Side-chain replacements in an antibody Fv against glutathione S-transferase

The target is glutathione S-transferase from Isoptericola, or possibly one domain of it: MPTIWHLTDPDTWTQAQVRGVFSESTRGASIEQVGFLHGSYADQLALVTSFVYGDVTGPMVALGIDPVLLLARGLEVREEPGDPDDRTHFPHVHGGDLPLDVITKVIPVTVTDGVLGGWALSRGPGD

Starting Fv, numbered sequentially along each chain: VH: QVQLQETGGGLVQPGASMKLSCKASGFTYTNNAMYWVRQRPGQGLEWVAWIYMNFGRKDYNDKVKGRATITRDTSSNTAYLQMSSLTSEDTAVYYCARVDDDDEYWGQGTTVTVSS VL: DIVLTQTPLTLPVSPGQRATISCRASQSLSEYGSNFLQWYQQKPGQPPKLLVYWVSYLASGVPARFSGSGSGTDFTLTIHPVEPEDFATYFCQQEYNNKLTFGGGTKLEIK

This is the structural model for those sequences.
């Protein structure tokens, strides 16, 4: 199972490091509120950026989550639609807030009017 | 079991063309780049081209642009490199490589010799 | 295009010691906040083997004695302690603007 990516802002990541857990589901909503973390595979990240961060220009952080470590910590990955009418499935992380040690990659990136930049082509979004 | 295998090398005359193949098998993640890297005898590594397997987006080293064409066949999970107007500077071992998340896999290489 | 300059060209070390290999880029790789620089090992008659990607992430199965660091234009691969199987040629590689270039290589030799 590939790395699960989650795009967030630098302040959210900084606060998570202070607290010792990562609690964001998606922009503006917590895992507690939604019931799971919204994740994406690498080739979904550009699309998610345009939908969720379409009004954003500035630095962001892409968090890489290890699904093997998720399982070892009692969390679960479920392939679920992002929209009830959408055929596209995304990796949702169920089971609560993420311990920080399941986040094995921290990649500074840029977003310009919802367009994801600064990602390596060979390991990044396929578009 | 993940494998990459290059074929199509051999002895060619200057000015001729070649077509190399790289067949991939056992990969879990399918939307990734395959790329060609060559190594001249006793020298370092030189990237030649890359292609994404799903949508065919590609790019080339400027040194080979205009005489190189990279393509893929998604049904056989195979990438191809065609080069024309070969010179002795194209004599090398040609490797294909493919990223799979945290891993990167390389074939054993196929040798192209452009002889006078 | 971006040139990667590796130093030294040849590095004699004894097993058990520290080896430090440098890679310098002709322009900064940090434009988007991240540096996408890789390190490869190659032994004679073999394909290159990925050791480190994105400056500091170890590829699967690579021992912890390998580490990468750096940013902008200056990058380092460190091997500590050097083991007998580590005598090989090492290449840095970058992928800024979807163009891949390799450094010229550093040959790690037994002292």
């Amino acid at each position: 199972m590939p790395t699960i990516w989650h795009l967030t802002d630098p302040d959210t990541w900084t606060q998570a490091q202070v607290r010792g857990v990562f609690s964001e589901s998606t922009r503006g909503a917590s895992i507690e509120q939604v019931g799971f973390l919204h994740g994406s595979y690498a080739d979904q990240l550009a699309l998610v950026t345009s939908f969720v961060y379409g009004d954003v220009t500035g630095p962001m952080v892409a968090l890489g989550i290890d699904p093997v470590l998720l399982l070892a910590r009692g969390l679960e990955v479920r392939e679920e639609p992002g929209d009830p009418d959408d055929r596209t499935h995304f990796p949702h992380v169920h089971g609560g807030d993420l311990p920080l040690d399941v986040i094995t990659k921290v990649i500074p990136v840029t977003v310009t009017d919802g367009v994801l930049g600064g990602w390596a082509l060979s390991r990044g979004p396929g578009d | 079991q993940v494998q990459l295998q290059e074929t199509g090398g051999g002895l060619v005359q200057p000015g001729a063309s070649m077509k190399l193949s790289c067949k991939a098998s056992g990969f879990t993640y399918t939307n990734n780049a395959m790329y060609w890297v060559r190594q001249r005898p006793g020298q370092g590594l030189e990237w030649v081209a890359w292609i994404y397997m799903n949508f065919g987006r590609k790019d080339y080293n400027d040194k080979v642009k205009g005489r190189a064409t990279i393509t893929r066949d998604t049904s056989s999970n195979t990438a191809y490199l065609q080069m024309s107007s070969l010179t002795s500077e194209d004599t090398a071992v040609y490797y294909c490589a493919r990223v799979d998340d945290d891993d990167e896999y390389w074939g054993q290489g196929t040798t192209v010799t452009v002889s006078s | 295009d971006i040139v990667l300059t590796q130093t030294p060209l040849t590095l004699p070390v004894s097993p058990g010691q520290r080896a430090t290999i440098s890679c310098r880029a002709s322009q900064s790789l940090s434009e988007y906040g991240s540096n996408f620089l890789q390190w490869y090992q190659q032994k004679p008659g073999q394909p290159p083997k990925l050791l480190v990607y994105w400056v500091s992430y170890l590829a699967s199965g690579v021992p912890a004695r390998f580490s990468g660091s750096g940013s902008g234009t200056d990058f380092t691969l460190t091997i500590h302690p050097v083991e007998p199987e580590d005598f090989a040629t090492y290449f840095c590689q970058q992928e800024y603007n979807n163009k891949l270039t390799f450094g010229g290589g550093t040959k790690l030799e037994i002292k």

All structures and changes in binding described here come from computation, not measurement.

(1) The first variant is light Y53F+W54Q+Y57E. Framework Tyr53 rests on target Lys105 and Arg123; in CDR-L2, Trp54 covers target Trp5, Ile107, Trp119 and Arg123, while Tyr57 contacts Lys105, Ile107 and the Val106 backbone. Computed binding goes down sharply, and no reliable pose emerges. Losing two aromatic rings from a partly hydrophobic patch is a plausible cause.

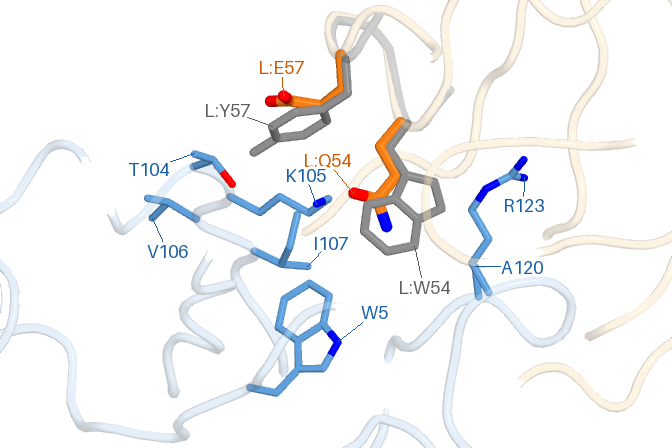
Light W54Q+Y57E laid onto the earlier pose near target Trp5, Ile107 and Arg123, with old side chains gray, new ones orange and target residues blue. These views use one predicted model apiece and draw its polar contacts as dashes; some don't hold up in repeat predictions, and the text doesn't count them.

(2) Light Y53W enlarges the ring lying against target Lys105 and Arg123. The replacement is predicted to be strongly deleterious. The Fv cannot be placed with confidence, perhaps because the indole is too bulky here.

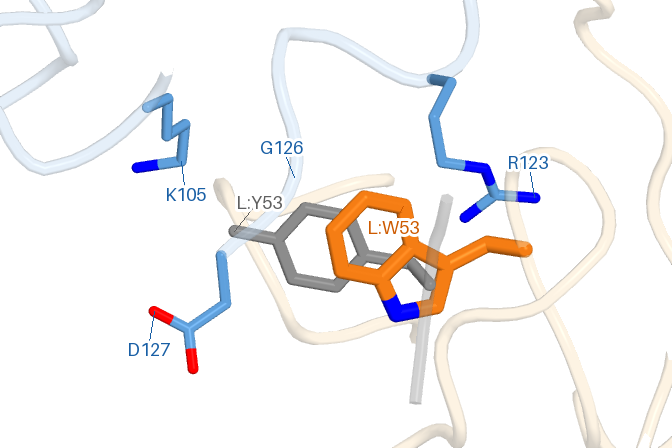
Light Y53W with target Lys105 and Arg123.

(3) Light Y53D puts an acid in place of the same ring, beside those two basic residues. This variant is inferior by the score. Asp53 finds no stable partner and the pose shifts, gaining heavy-chain contacts with target Met1 and Leu121 but losing contacts with Gly118 and Gly126. Here the charge apparently fails to repay the lost packing.

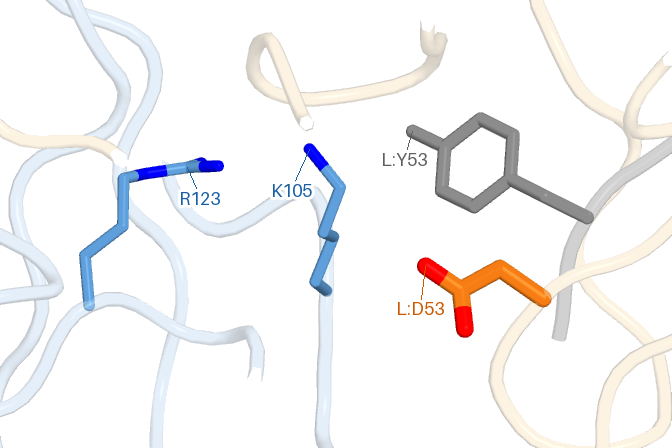
Light Y53D with target Lys105 and Arg123.

(4) Heavy W50D is combined with light G33F+F36H. Heavy Trp50 (CDR-H2) lies on target Leu121; in CDR-L1, Gly33 grazes target Pro108 and Phe36 covers Ile107 and Gly118 to Ala120. Computed binding drops steeply, leaving no dependable pose. Two hydrophobic contacts turn polar while a glycine gains bulk, and any of these could be responsible.

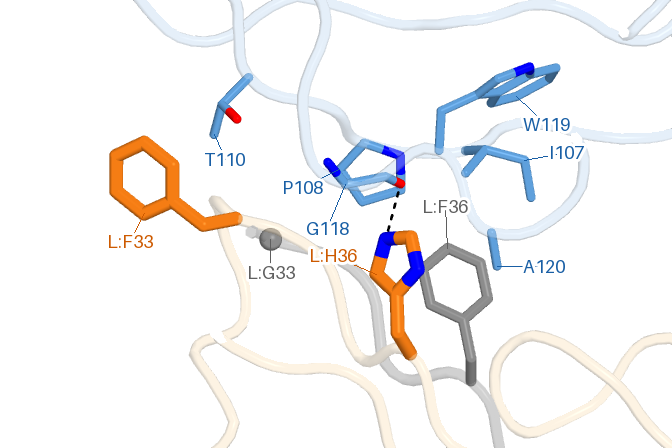
Light F36H+G33F near target Ile107, Pro108 and Trp119.

(5) Heavy Y29R joins light F36L+Y53D. Heavy Tyr29 (CDR-H1) only brushes target Pro2, light Phe36 covers target Ile107 and Gly118 to Ala120, and light Tyr53 meets target Lys105 and Arg123. The combination is predicted to be beneficial and becomes the current lead. Arg29 lies against target Tyr41 and forms a salt bridge with Asp43, Asp53 now pairs with target Arg123, and Leu36 keeps all the old contacts except Ile107. The heavy chain also gains target Gly124 and Pro125, while losing a salt bridge to Lys105. The two new charge pairs probably help, though this variant cannot apportion credit.

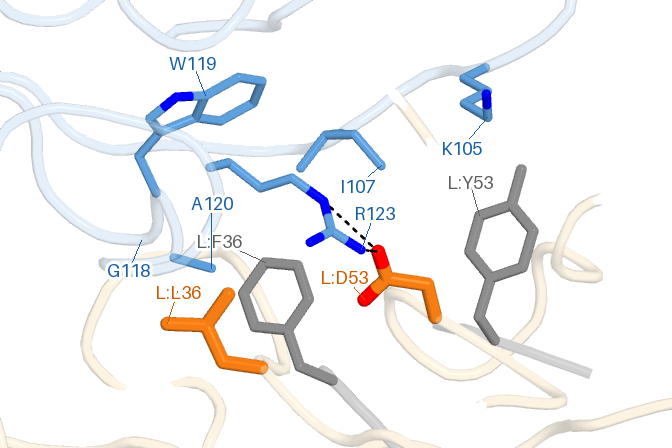
Light F36L+Y53D near target Gly118, Trp119, Ala120 and Arg123.

(6) Heavy N31W replaces a small CDR-H1 residue touching target Asp43 and Pro125. Computed binding goes down. Trp31 retains Asp43 but loses Pro125, suggesting that a large ring fits poorly between them.

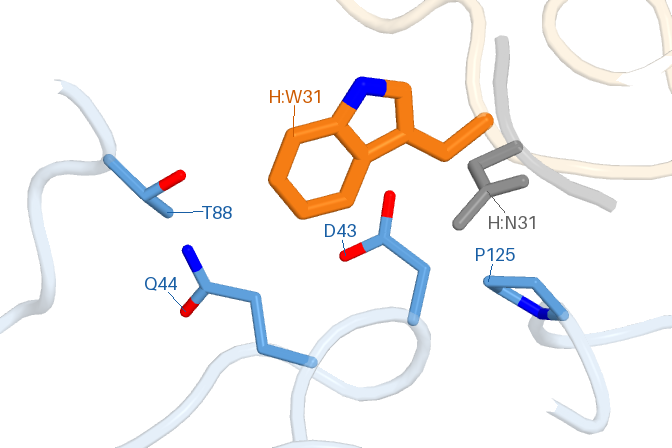
Heavy N31W with target Asp43, Gln44 and Pro125.

(7) Heavy Y35F removes the hydroxyl from a CDR-H1 tyrosine that touches target Ser122 and hydrogen-bonds to its backbone. The change is predicted to be neutral, and the current lead keeps Tyr35. Phe35 settles against target Leu121 instead, which may offset the lost bond.

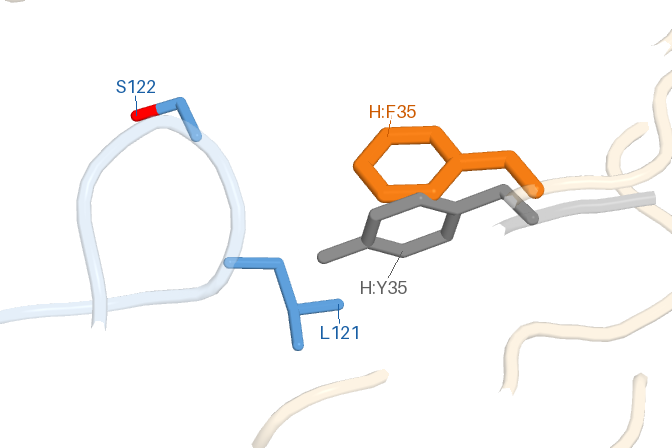
Heavy Y35F with target Leu121 and Ser122.

(8) Light G33W+W54Q+N98I alters all three light-chain CDRs. Gly33 skims target Pro108 and Thr110, Trp54 covers target Ile107, Trp119 and Arg123, and Asn98 (CDR-L3) touches target Leu121. The variant is far inferior by the score, with no trustworthy pose. It shares W54Q with variant 1, which casts suspicion on losing the indole, although crowding at position 33 is also possible.

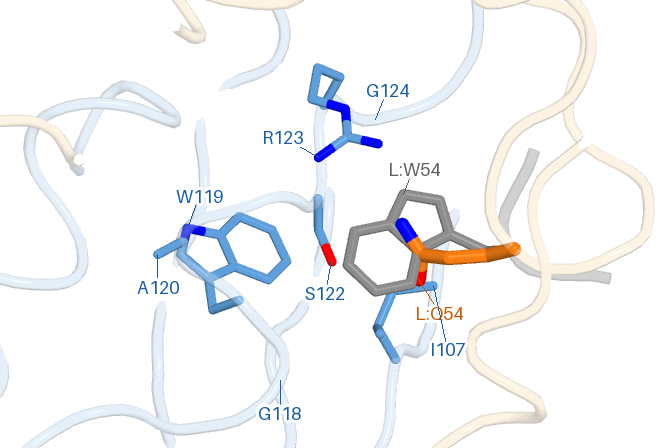
Light W54Q near target Ile107, Trp119 and Arg123.

(9) In light G33W+L36M+Y57G, the outgoing residues are Gly33, near target Pro108 and Thr110; Leu36, on target Gly118 to Ala120; and Tyr57, on target Lys105, Val106 and Ile107. A large fall in computed binding follows. No pose is well defined, and the effects of adding one ring and removing another cannot be separated.

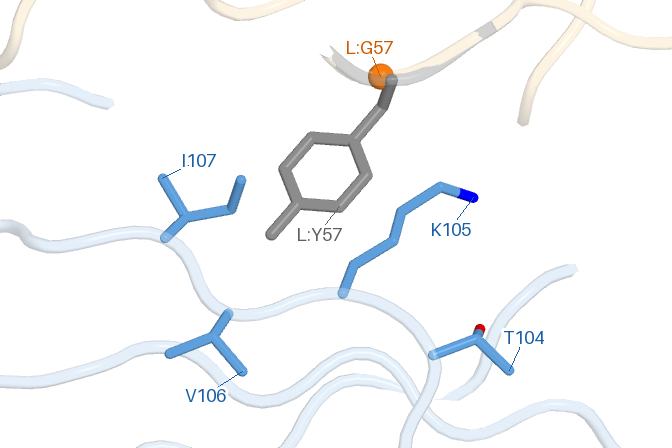
Light Y57G laid onto the earlier pose beside target Lys105, Val106 and Ile107.

(10) Light N98R lengthens and charges the CDR-L3 residue that touches target Leu121. It is superior by the score and is carried forward into the current lead. Arg98 still contacts Leu121, and heavy Phe55 gains a contact with target Pro125. Arginine forms no salt bridge, so the benefit may come indirectly, from better seating of the target's C-terminal tail.

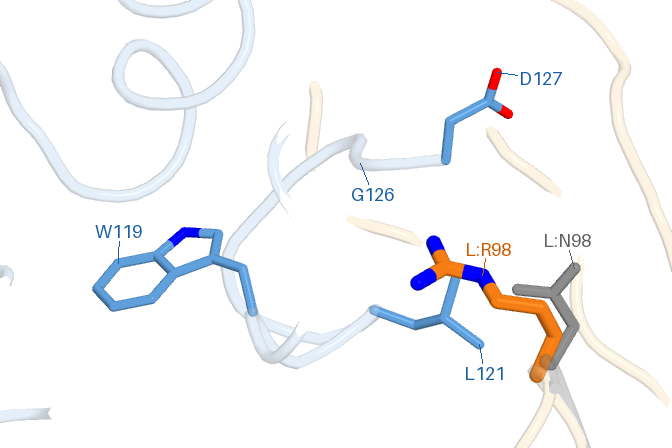
Light N98R with target Leu121, Gly126 and Asp127.

(11) Light Y57E replaces the ring that lies on target Lys105 and Ile107 and hydrogen-bonds to the Val106 backbone. The prediction is that this is highly deleterious. Glu57 keeps only Ile107 and does not pair with Lys105, and several heavy-chain contacts lapse. This strand seems to need the tyrosine's flat surface and hydroxyl more than a complementary charge.

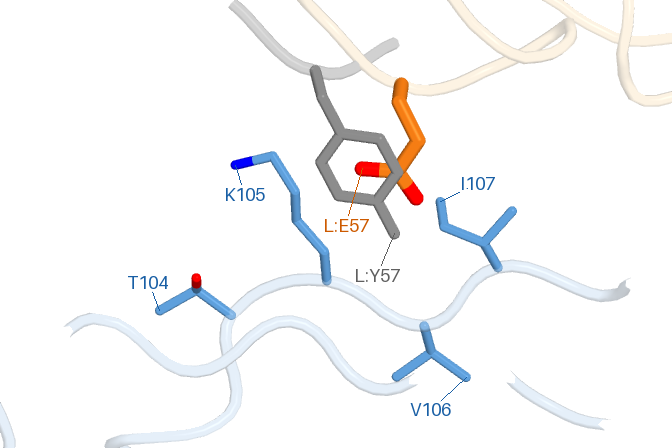
Light Y57E with target Lys105, Val106 and Ile107.

(12) Heavy R29Y restores the starting residue in place of the arginine that contacts target Tyr41 and pairs with Asp43. Computed binding goes down markedly. Tyr29 turns to target Pro2, and although heavy Asp102 regains its salt bridge to target Lys105, this evidently does not compensate. The reversion isolates Arg29 as an important part of variant 5.

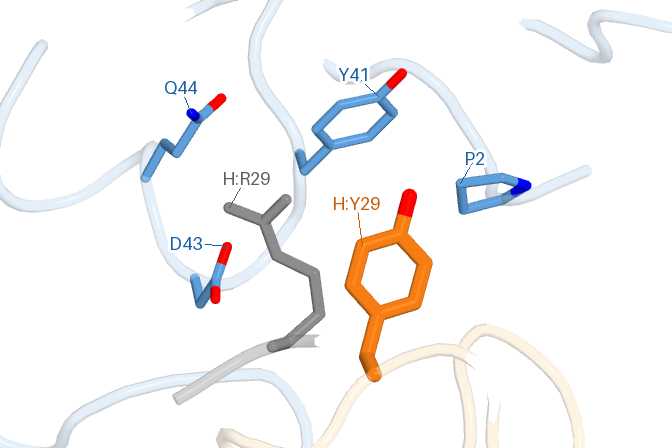
Heavy R29Y with target Pro2, Tyr41 and Asp43.

(13) Heavy R29N offers target Tyr41 and Asp43 a short, neutral amide instead of arginine. By the score, the result is greatly inferior. Asn29 hydrogen-bonds to Asp43 but misses Tyr41, and heavy Asp102 loses packing on target Pro2 and Thr3. Taken with variant 12, this suggests that the position needs positive charge and reach, not merely polarity.

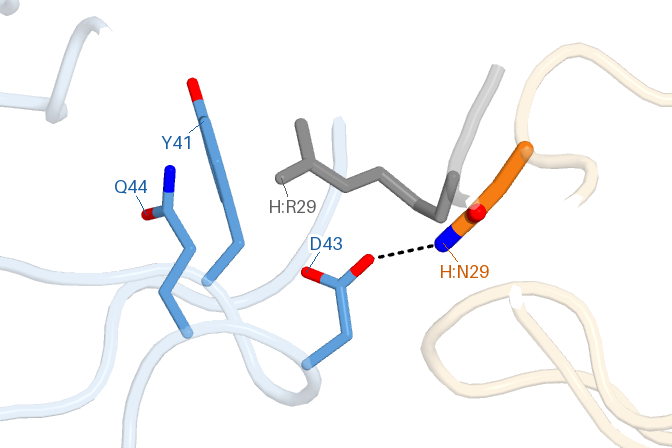
Heavy R29N with target Tyr41, Asp43 and Gln44.

(14) Light Y57G removes the side chain that spans target Lys105, Val106 and Ile107. This is predicted to be severely deleterious, and no credible pose remains. The replacement alone could account for variant 9, and it supports the view that Tyr57 anchors the Fv on this strand.

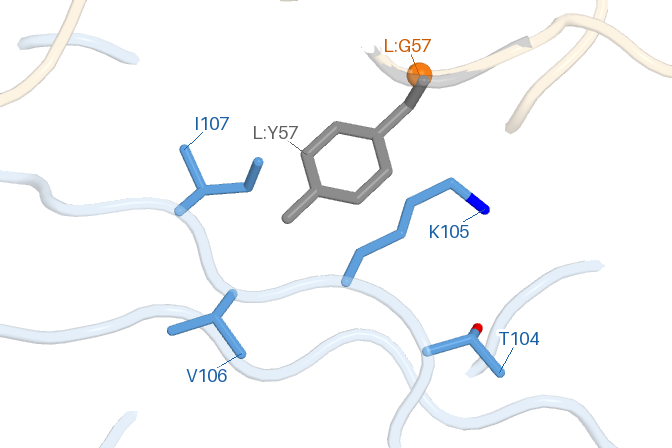
Light Y57G laid onto the earlier pose next to target Thr104 to Ile107.

(15) Light R98L presents a purely hydrophobic side chain where arginine touches target Leu121. Computed binding declines. Leu98 keeps that contact, but heavy Phe55 loses target Pro125, despite small gains elsewhere. Asparagine, arginine and leucine all reach Leu121, so that contact does not explain the preference; of the three, only arginine is accompanied by the Phe55 contact.

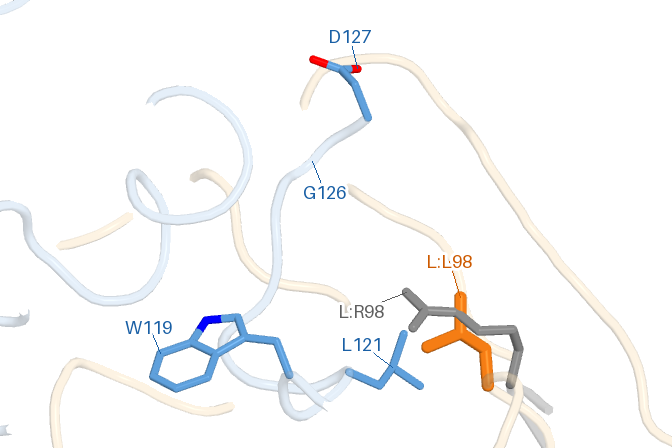
Light R98L with target Leu121, Gly126 and Asp127.

(16) Heavy N32R+Y35H accompanies light D53P. Heavy Asn32 (CDR-H1) hydrogen-bonds to the backbone of target Ser122 and Arg123, heavy Tyr35 touches target Ser122, and light Asp53 pairs with target Arg123. The set is predicted to be strongly deleterious. Arg32 forms a salt bridge with target Asp43 and His35 keeps Ser122, but Pro53 scarcely reaches Arg123. Another bridge to Asp43 probably cannot replace the lost bonds to the tail, though the individual effects are unresolved.

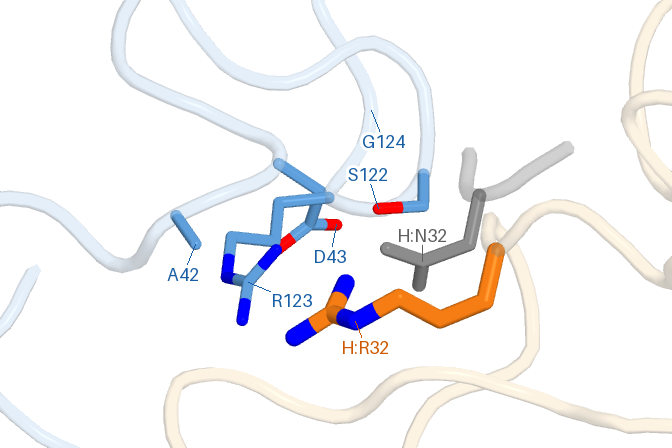
Heavy N32R with target Asp43, Ser122 and Arg123.

(17) Heavy F55Y is paired with light Y32L+L36F. Heavy Phe55 (CDR-H2) rests on target Pro125, light Tyr32 (CDR-L1) lightly touches target Val109, Thr110 and Gly118, and light Leu36 contacts target Gly118 and Ala120. The variant is inferior by the score. Tyr55 keeps Pro125, Leu32 makes no lasting contact, Phe36 reaches only Ala120, and heavy Asn32 loses its bond to target Ser122. A looser hold around Gly118 may be the cause, but no single replacement can be blamed.

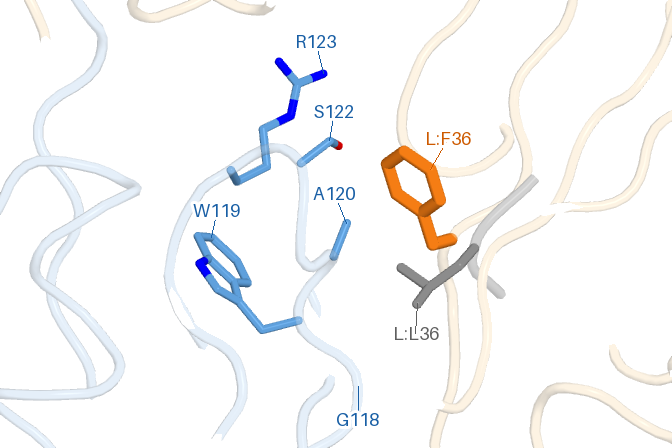
Light L36F with target Gly118, Trp119 and Ala120.

The best design overall is variant 10, which carries heavy Y29R and light F36L+Y53D+N98R. It is far superior to the starting Fv by the score, and its interface is predicted with confidence.

Final sequence: VH: QVQLQETGGGLVQPGASMKLSCKASGFTRTNNAMYWVRQRPGQGLEWVAWIYMNFGRKDYNDKVKGRATITRDTSSNTAYLQMSSLTSEDTAVYYCARVDDDDEYWGQGTTVTVSS VL: DIVLTQTPLTLPVSPGQRATISCRASQSLSEYGSNLLQWYQQKPGQPPKLLVDWVSYLASGVPARFSGSGSGTDFTLTIHPVEPEDFATYFCQQEYNRKLTFGGGTKLEIK

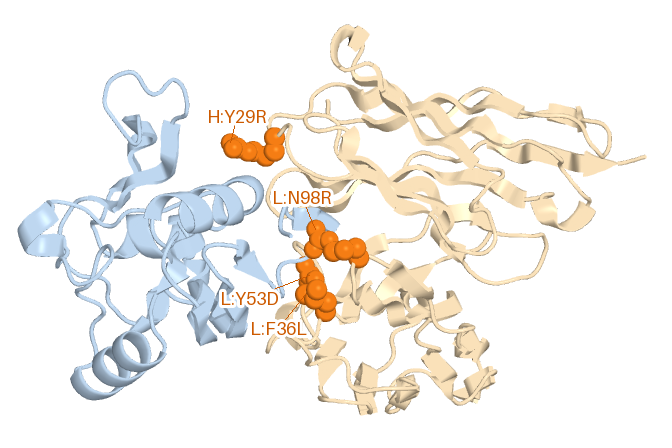
The final complex, with the target pale blue, the Fv pale orange and side chains that differ from the start shown as orange spheres.

The predictions favor a binder that holds the target's C-terminal segment while anchored on either side. One anchor is a long, positive side chain at heavy 29, reaching target Tyr41 and Asp43. The other is aromatic: light Tyr57 on target Lys105 to Ile107, probably aided by light Trp54 on target Trp5, Ile107, Trp119 and Arg123, although Trp54 is never replaced alone.

Along the segment itself, heavy Trp50 and Tyr52 surround target Leu121, heavy Asn32 bonds to the target backbone at Ser122 and Arg123, and heavy Phe55 meets target Pro125. Arginine is preferred at light 98, asparagine suits heavy 31 better than tryptophan, and heavy 35 accepts tyrosine or phenylalanine. Light Asp53 pairs with target Arg123 in the company of heavy Arg29 and light Leu36, but is unfavorable when introduced alone.

The predictions argue against removing the ring at light 57, replacing heavy Arg29 with a neutral residue, or placing tryptophan at light 53 or heavy 31. Bulk at light 33 is also suspect, though it is tested only in combination.